# Redesigning a Minibinder for a Universal Stress Protein

The target is a universal stress protein from an Acidobacteriota bacterium.

Target sequence: MAVFQKILCPVDFSKTSGHAFVYAAAIAQQFEAELILLHVMEDVPLFTAYSGLPAMDVPPEVEKSARKDLERLAASVGAGKAKVQTVIVRGKSHEAVLKYATEHNVDLIVIGKHGRSQLDYWLFGSVTERVIRRAACPVVVVPGPAEAKEAHPARK

Starting binder sequence: SERETRKKIRQYRGFAEGGIAEIRRTGSKYLFKMVEVFLKRFIKKHRRNPEIKRELKKMLRAVERAWEAVEAQ

Every structure and every binding outcome below was computed from predicted interfaces; none of it has been measured in a laboratory.

## Y12F/G18E/Y30L

Two of these replacements fell on the binder's first helix. Tyr12 rested against the target's Leu53, while Gly18 only grazed its Tyr50. The third, on helix 2, removed Tyr30, which lay across the target's Phe13, His39, Val62, Ser65 and Ala66 and hydrogen-bonded to Asp69.

Engineered into the baseline, Y12F/G18E/Y30L loosened predicted binding to the target, so the starting design remained the baseline. Phe12 kept Leu53, and Glu18 reached Phe47 and Tyr50. Leu30 held Phe13, Ser65 and Ala66 but lost His39, Val62 and the hydrogen bond. Leucine has no polar group to replace tyrosine's hydroxyl, which may have contributed, though the three changes cannot be separated.

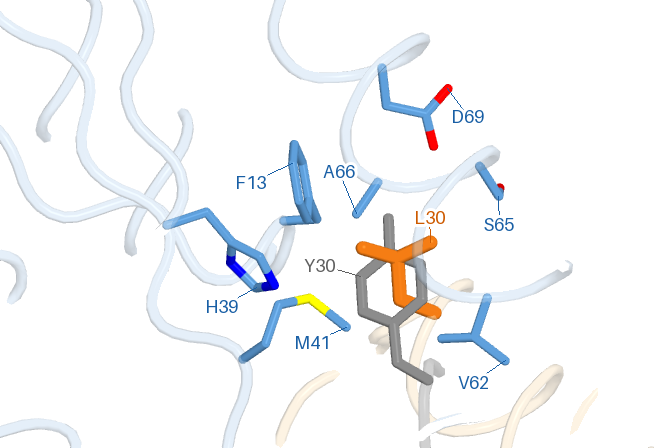
Y30L near the target's Phe13, His39, Val62 and Asp69, with the old side chain in gray, the new one in orange and the target's residues in blue. The close-ups each come from a single predicted structure, whose polar contacts are dashed; some don't hold up in repeat predictions, and the text doesn't count them.

## G19R/R41Y

Gly19, on helix 1, had no lasting contact with the target. Arg41, toward the end of helix 2, formed a salt bridge with the target's Glu61. This variant put a large, charged side chain at the first position and an uncharged aromatic one at the second.

Predicted binding by the G19R/R41Y variant trailed far behind that of the baseline, which was kept. The model did not settle on a reliable placement for the binder, so no new contacts can be read. Tyrosine cannot form arginine's salt bridge with Glu61, a plausible part of the loss, but Arg19 may have mattered as well.

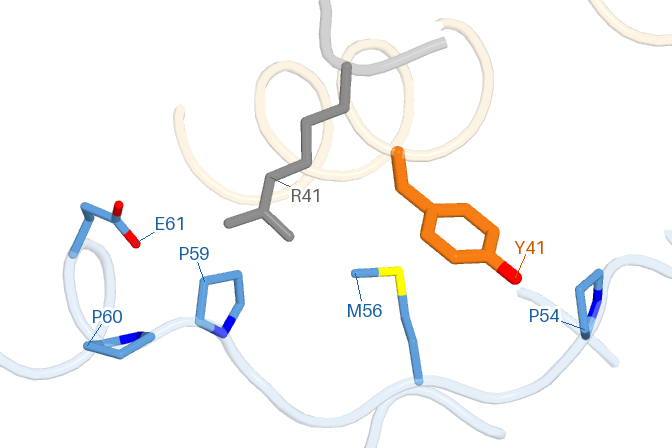
R41Y near the target's Met56, Pro59, Pro60 and Glu61.

## Q11Y/F15R

Both positions sit on helix 1, facing the target's Leu53. Gln11 lay against that leucine, and Phe15 covered both it and Phe47. The variant made residue 11 aromatic and residue 15 positively charged.

For the Q11Y/F15R variant, predicted affinity for the target fell far below the baseline, and neither replacement was carried forward. Again the predicted placement was too uncertain to interpret. A likely problem is the charge of Arg15 where a nonpolar ring had met nonpolar target residues, although this variant alone cannot separate it from Tyr11.

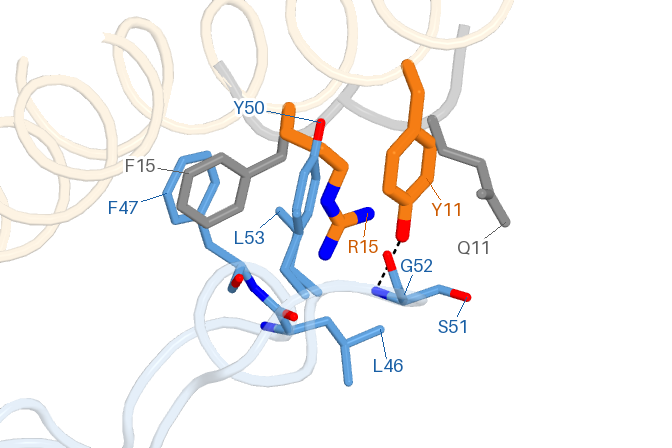
F15R and Q11Y near the target's Phe47, Tyr50, Gly52 and Leu53.

## Q11Y/S28T

Here Q11Y returned without the change at Phe15. It was joined by S28T in the loop before helix 2, where Ser28 made only slight contact with the target's Arg116.

The predicted outcome of Q11Y/S28T for engagement of the target was a loss, and the baseline stood. Tyr11 still rested against Leu53, and Thr28 lightly touched Asp12 and Arg116. Elsewhere, the binder's Lys33 lost its hydrogen bond to the target's Ser65. The local contacts were otherwise largely kept, so they do not clearly explain the result.

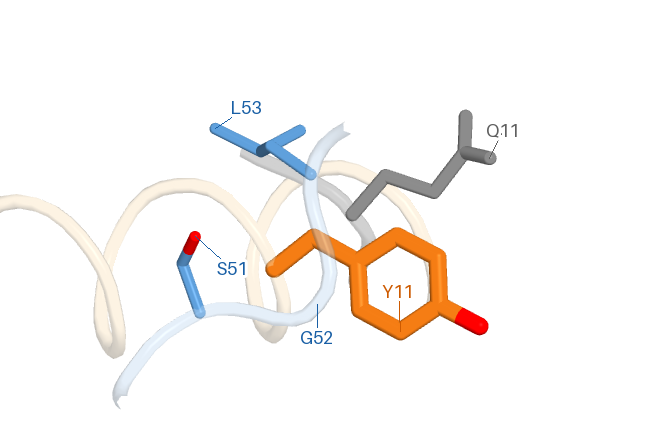
Q11Y near the target's Ser51, Gly52 and Leu53.

## F15P/Y30F/L31Q

This variant changed Phe15 on helix 1, with its contacts to the target's Phe47 and Leu53, and two neighbors on helix 2. Tyr30 combined broad packing with a hydrogen bond to Asp69, while Leu31 had no steady partner on the target.

Predicted binding of the binder after F15P/Y30F/L31Q was far worse than that of the baseline, which went forward unchanged. No trustworthy arrangement emerged from which to read contacts. Proline disrupts helices and lacks phenylalanine's aromatic ring, so F15P is a reasonable suspect, but the other two changes were never tested apart from it here.

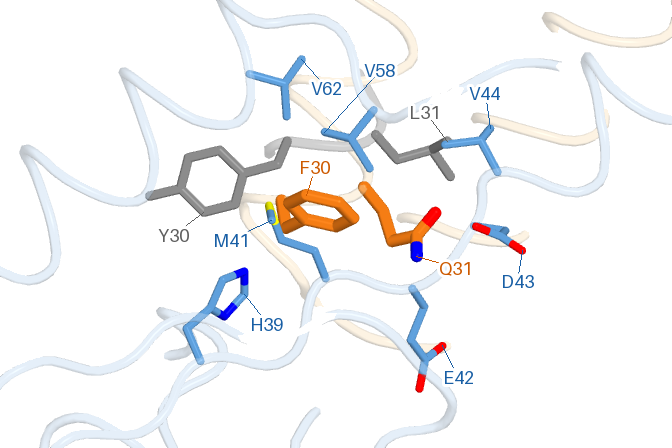
Y30F and L31Q near the target's His39, Met41, Val44 and Val58.

## R41K/F42L

These neighbors lie near the end of helix 2. Arg41 held its salt bridge with the target's Glu61, and Phe42 rested on Leu53. The replacements kept the positive charge at one position and the nonpolar character at the other.

Under R41K/F42L, predicted binding to the target was worse, and the baseline did not change. Neither Lys41 nor Leu42 kept a steady contact. The binder's Phe38 gained Leu53 but gave up Pro59. The shared charge of lysine and arginine was evidently not enough to preserve the modelled salt bridge, and leucine lacks phenylalanine's aromatic ring; either could have contributed.

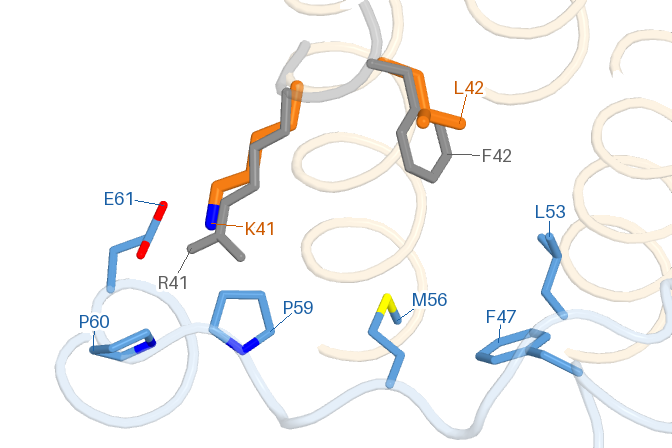
R41K and F42L near the target's Leu53, Pro59 and Glu61.

## M34F/F38Y

Both positions are in the middle of helix 2. Met34 lay against the target's Val58, Pro59 and Val62, and Phe38 against Met56 and Pro59. The variant introduced an aromatic ring at the first and a hydroxyl at the second.

Engineered into the baseline, M34F/F38Y tightened predicted binding to the target, and this variant became the new baseline. Phe34 now covered Val44, Pro45, Thr48, Met56, Val58 and Pro59. Tyr38 kept Met56 and Pro59 and added a hydrogen bond to the backbone of Asp57. Lys33 lost its hydrogen bond to Ser65. A larger nonpolar ring at 34 and a polar group at 38 both look helpful, but they arrived together.

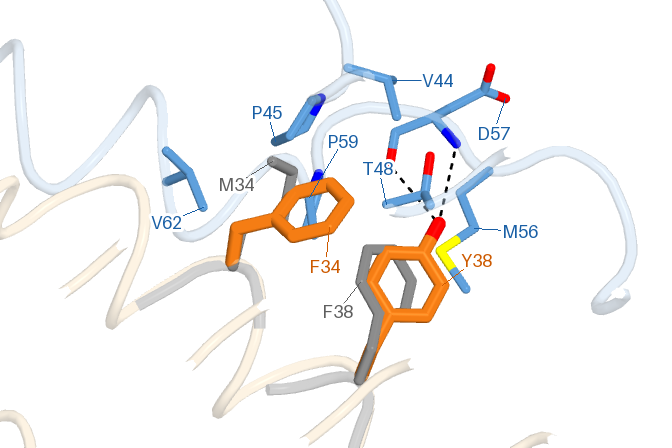
M34F and F38Y near the target's Val44, Pro45, Met56, Asp57 and Pro59.

## G19L/F34V

Gly19 on helix 1 now just brushed the target's Phe47. The newly introduced Phe34 was exchanged for valine, also nonpolar but much smaller.

Predicted binding by the G19L/F34V variant trailed that of the baseline, so Gly19 and Phe34 were retained. The whole binder shifted on the target. Leu19 packed against Phe47, while Val34 touched Phe47, Pro59 and Val62, losing much of Phe34's former surface. Gln11 also lost its hydrogen bond to the backbone of Gly52. Valine's smaller size may explain the reduced coverage, though Leu19 could have helped cause the shift.

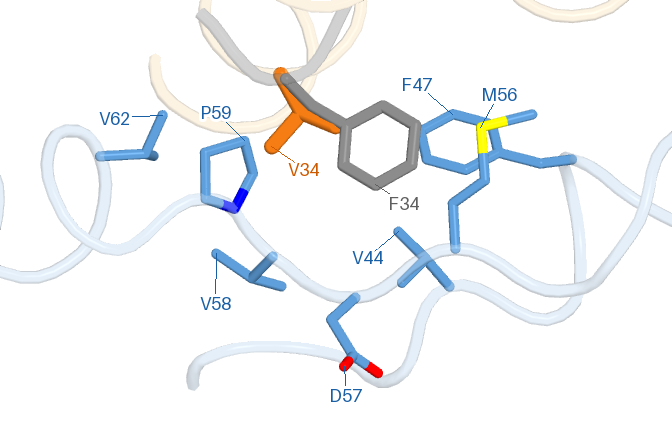
F34V near the target's Val44, Phe47, Met56, Val58 and Pro59.

## F15I/G18I/R25G

All three replacements were on helix 1. In the baseline, Phe15 contacted the target's Phe47, Thr48, Leu53 and Met56. Gly18 skimmed Phe47, and Arg25 made marginal contact with Ser117.

For the F15I/G18I/R25G variant, predicted affinity for the target fell far below the baseline, which was kept. The binder moved to a shifted position. Ile15 retained Phe47 and Leu53 but not Thr48 or Met56, Ile18 met Tyr50, and Gly25 had no steady contact. Isoleucine is nonpolar but not aromatic, which may account for the narrower coverage at 15; the size of the loss cannot be assigned to that position alone.

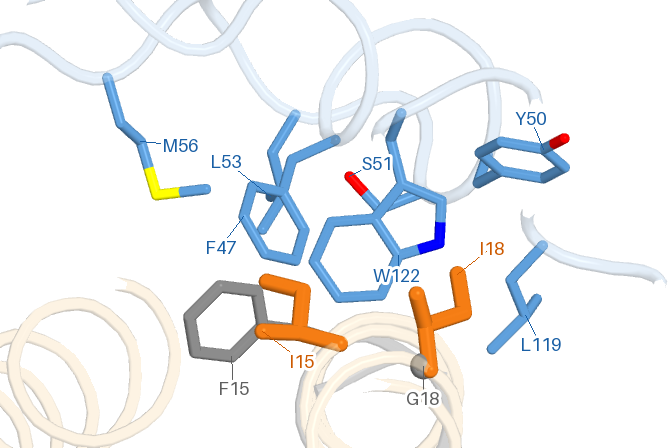
F15I and G18I near the target's Phe47, Tyr50, Leu53 and Met56, with the old binder laid onto the new pose.

## G18F/R41L

Gly18, on helix 1, had slight contact with the target's Phe47. Arg41, on helix 2, kept its salt bridge with Glu61. This variant added a bulky aromatic side chain to one helix and took a charge from the other.

The predicted outcome of G18F/R41L for engagement of the target was a loss, leaving the baseline in place. Phe18 spread over Leu46, Phe47 and Tyr50, but Leu41 had no steady target contact. Phe15 lost Thr48 and Phe34 lost Pro45. Leucine is uncharged and cannot pair with Glu61, a likely cost that the added packing at 18 did not offset.

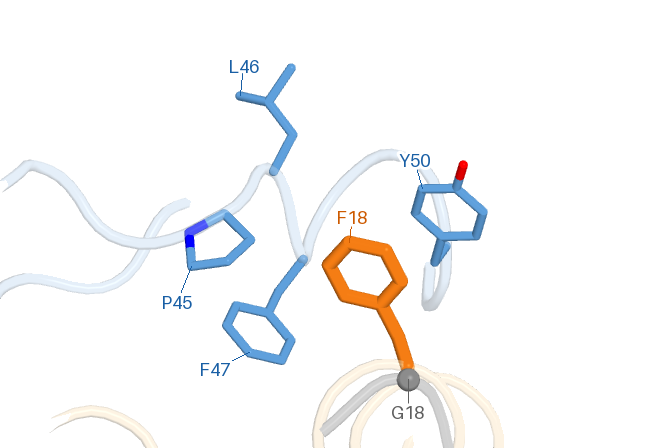
G18F near the target's Pro45, Leu46, Phe47 and Tyr50.

## K29R/Y30D/F34Y

Three positions on helix 2 changed together. Lys29 formed a salt bridge with the target's Asp69. Tyr30 packed broadly around His39 and hydrogen-bonded to Asp69, and Phe34 covered the patch from Val44 to Pro59.

Predicted binding of the binder after K29R/Y30D/F34Y was better than that of the baseline, so all three replacements were carried forward. Arg29 kept the salt bridge, touched Phe13 and hydrogen-bonded to Ser65. Asp30 hydrogen-bonded to His39 and stayed against Val62. Tyr34 gained a hydrogen bond to the backbone of Met56 but lost Val44. The added polar contacts may have helped, but the variant does not show which replacement did so.

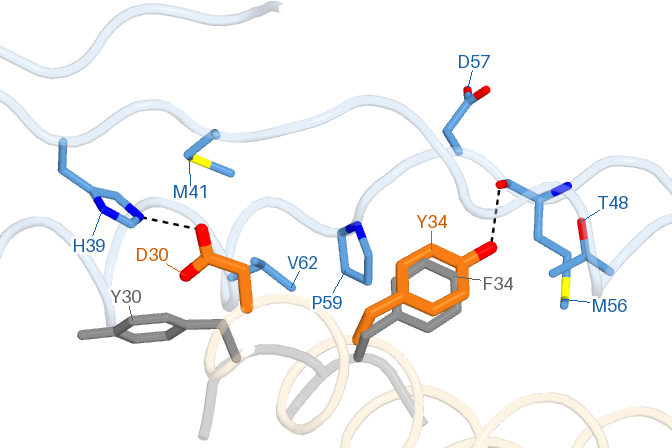
F34Y and Y30D near the target's His39, Met56, Pro59 and Val62.

## Q11K/D30L/Y38I

Gln11, on helix 1, hydrogen-bonded to the backbone of the target's Gly52 and lay against Leu53. On helix 2, Asp30 hydrogen-bonded to His39, and Tyr38 did the same with the backbone of Asp57. Each position received a side chain of different character.

Under Q11K/D30L/Y38I, predicted binding to the target was far worse, and the baseline was unchanged. Lys11, Leu30 and Ile38 all kept some packing, but every one of those hydrogen bonds vanished. Leucine and isoleucine have no polar side-chain group to restore them, which probably contributed; the share due to each position is unknown.

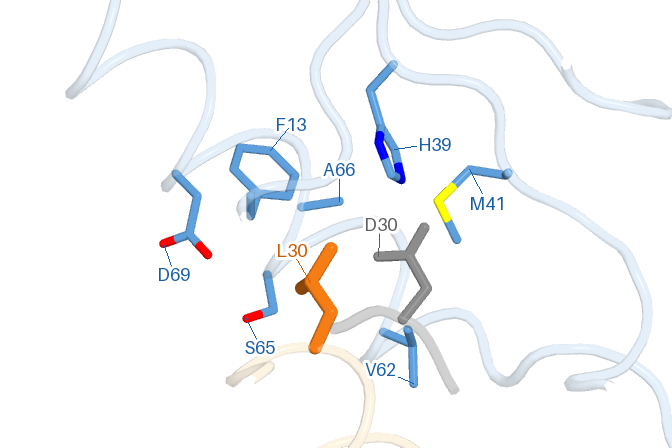
D30L near the target's Phe13, His39, Val62, Ser65 and Asp69.

## E22D/E71L

Glu22, near the end of helix 1, rested against the target's Phe47. Glu71, on helix 3, came only marginally close to Arg116. One replacement shortened an acidic side chain, and the other removed an acidic group.

Engineered into the baseline, E22D/E71L preserved predicted binding to the target at about the same level, and the baseline was retained. Asp22 still met Phe47, while residue 71 gained a hydrogen bond from its backbone to Lys15. Aspartate and glutamate share the same charge, consistent with the tolerance seen at 22.

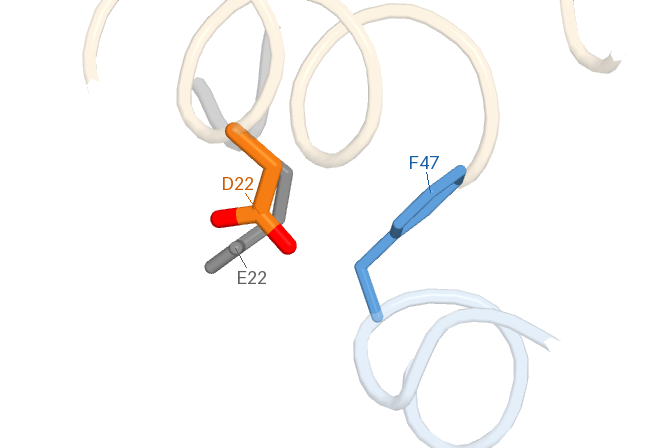
E22D near the target's Phe47.

## F15H/L31I

Phe15, on helix 1, filled the area around the target's Phe47, Thr48, Leu53 and Met56. Leu31, on helix 2, now lay against Pro45 and Phe47. The variant placed a more polar ring at 15 and another nonpolar side chain at 31.

Predicted binding by the F15H/L31I variant trailed far behind that of the baseline, and neither replacement was kept. His15 hydrogen-bonded to the backbone of Gly52 but packed only against Leu53, while Ile31 had just a faint contact with Phe47. Gln11 and Tyr12 also lost Leu53. Histidine's polarity probably suits this nonpolar area less well than phenylalanine, although L31I may have added to the loss.

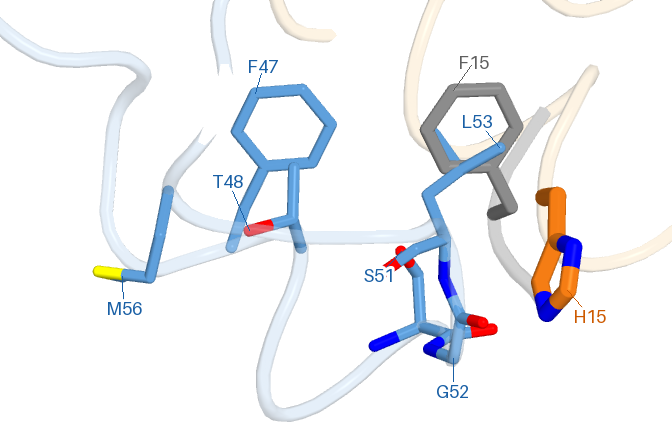
F15H near the target's Phe47, Thr48, Gly52, Leu53 and Met56.

## L31E/R41D/E71L

On helix 2, Leu31 contacted the target's Pro45 and Phe47, and Arg41 paired with Glu61. E71L on helix 3 appeared again, now alongside two new acidic side chains.

For the L31E/R41D/E71L variant, predicted affinity for the target fell relative to the baseline, which was kept. Glu31 retained Pro45 but lost Phe47. Asp41 and Leu71 had no steady contact. Asp41 carries the same negative charge as Glu61, so repulsion is a plausible reason, though the charge introduced at 31 may also have hurt.

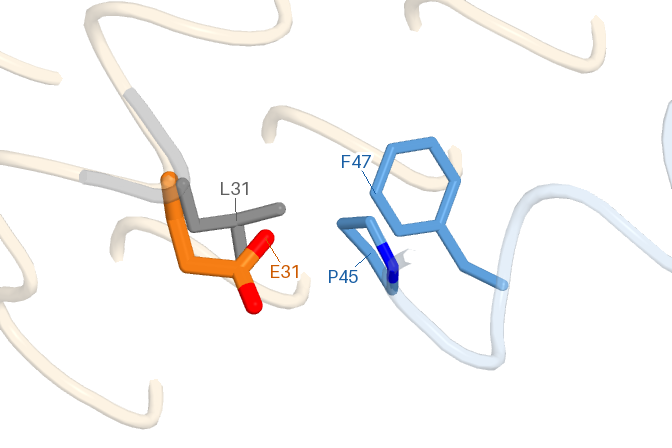
L31E near the target's Pro45 and Phe47.

## G14A/R29Y

Gly14, on helix 1, had a passing contact with the target's Ser51. Arg29, at the start of helix 2, touched Phe13, hydrogen-bonded to Ser65 and formed a salt bridge with Asp69.

The predicted outcome of G14A/R29Y for engagement of the target was a loss, so the baseline remained. Ala14 packed against Ser51. Tyr29 contacted Phe13, Ala66 and Asp69, with hydrogen bonds to Asp69 and the backbone of Ser65. What it could not supply was a positive charge opposite Asp69, which may have outweighed the new contacts.

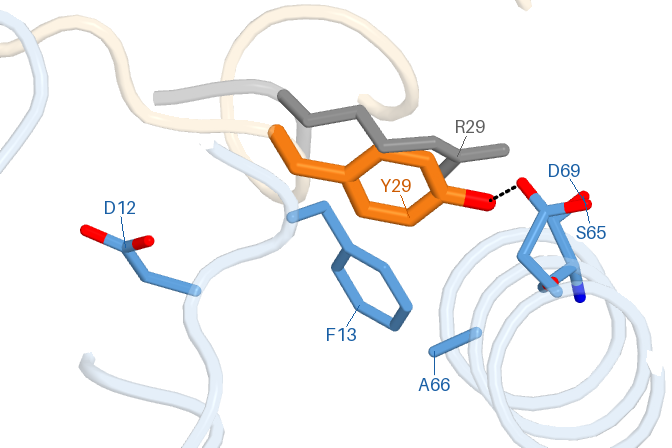
R29Y near the target's Phe13, Ser65, Ala66 and Asp69.

## F15W/D30R

Phe15 on helix 1 was replaced by a larger aromatic residue. On helix 2, Asp30, which hydrogen-bonded to the target's His39, gave way to a positively charged one.

Predicted binding of the binder after F15W/D30R was worse than that of the baseline, and both old residues stayed. Trp15 kept all of Phe15's partners and added Ser51 and a hydrogen bond to Thr48. Arg30 formed a salt bridge with Asp69 and hydrogen bonds at Ser65, but lost His39, while Arg29 lost its contacts with Phe13 and Ser65. The two neighboring arginines may have competed, yet the contacts alone do not settle the matter.

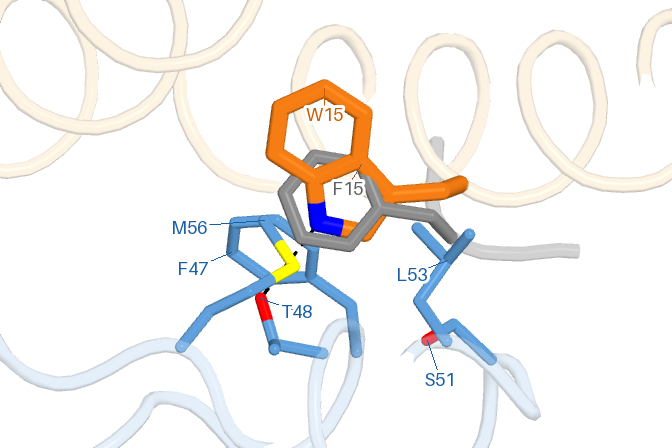
F15W near the target's Phe47, Thr48, Ser51, Leu53 and Met56.

## R29K/Y34F

This variant returned two helix 2 positions to earlier residues while keeping Asp30 and Tyr38. Arg29 had its salt bridge with the target's Asp69 and additional contacts at Phe13 and Ser65. Tyr34 packed around Pro59 and hydrogen-bonded to the backbone of Met56.

Under R29K/Y34F, predicted binding to the target was better, and the variant became the baseline. Lys29 held only the salt bridge. Phe34 lost the hydrogen bond but regained Val44 and packed against Met56. The nonpolar ring may suit this largely nonpolar patch better, though the change at 29 prevents giving it sole credit.

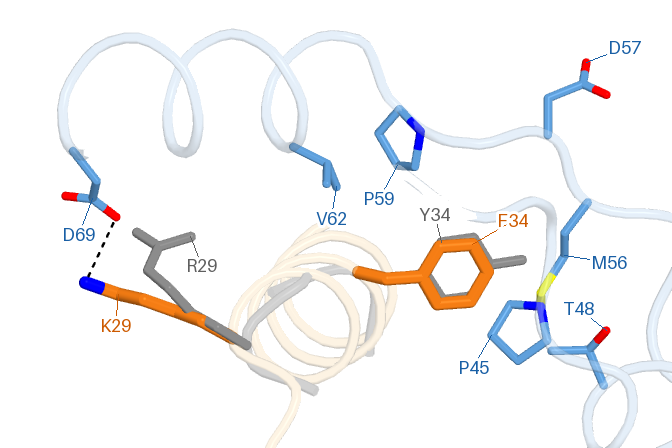
Y34F and R29K near the target's Pro45, Met56, Pro59 and Asp69.

## D30E/K33H/V70Q

On helix 2, Asp30 hydrogen-bonded to the target's His39, and Lys33 lay against Val62 and Ser65. On helix 3, Val70 made only slight contact with Arg116.

Engineered into the baseline, D30E/K33H/V70Q loosened predicted binding to the target, so none of the three was carried forward. Glu30 kept the hydrogen bond to His39 and exchanged Tyr-free packing on His39 for Met41. His33 met Glu61 and Val62 but lost Ser65, and Gln70 had no steady contact. Because Glu30 preserved both charge and hydrogen bond, the contacts do not identify a clear cause.

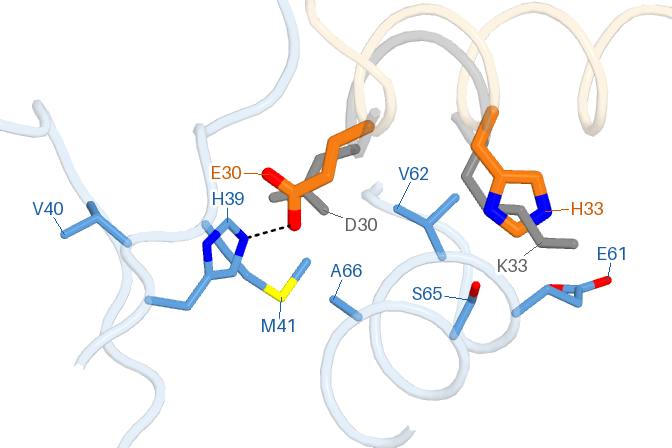
D30E and K33H near the target's His39, Met41, Glu61, Val62 and Ser65.

## The final design

The best predicted design was the R29K/Y34F variant. Compared with the starting binder, it carries Y30D, M34F and F38Y, and its predicted binding is far better.

Final binder sequence: SERETRKKIRQYRGFAEGGIAEIRRTGSKDLFKFVEVYLKRFIKKHRRNPEIKRELKKMLRAVERAWEAVEAQ

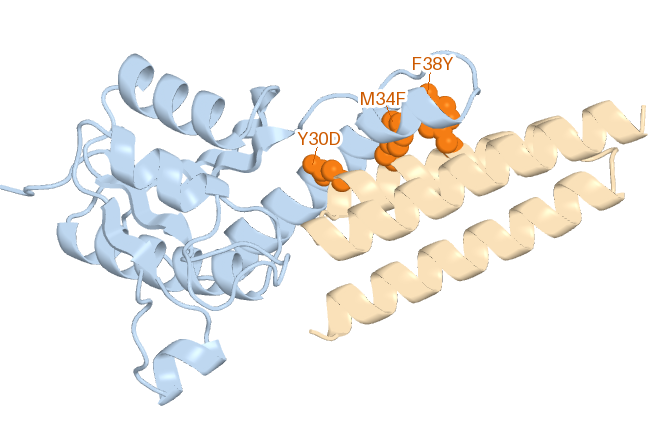
The whole final complex, with the target in pale blue, the binder in pale orange and the side chains that differ from the start as orange spheres.

## What this target wants from a binder

The predictions favor a nonpolar aromatic residue at binder position 15, set among the target's Phe47, Thr48, Leu53 and Met56. Phenylalanine was never improved upon: arginine, proline, isoleucine, histidine and tryptophan all appeared in weaker variants, though always with other changes. Nearby, Gln11 is worth keeping for its hydrogen bond to Gly52's backbone.

On helix 2, position 34 favors a large aromatic side chain against Val44, Pro45, Met56 and Pro59. Phenylalanine appeared in the best design, tyrosine was workable, and valine covered less. Tyr38 complements it by combining packing with a hydrogen bond to Asp57's backbone. Leu31 adds nonpolar contact with Pro45 and Phe47.

The charged positions need matching partners. A positive residue at 29 suits Asp69, and arginine at 41 suits Glu61; lysine, leucine, tyrosine and aspartate at 41 all came with losses. Aspartate at 30 pairs well with His39, but glutamate's similar contacts did not secure an equal result, so its advantage is only partly explained.

The predictions advise against putting charge or a helix-breaking proline at 15, giving up the salt bridge at 41, or assuming that extra contact is always a gain. Larger side chains at Gly18 and Gly19 never accompanied an improvement, although their individual effects remain unresolved.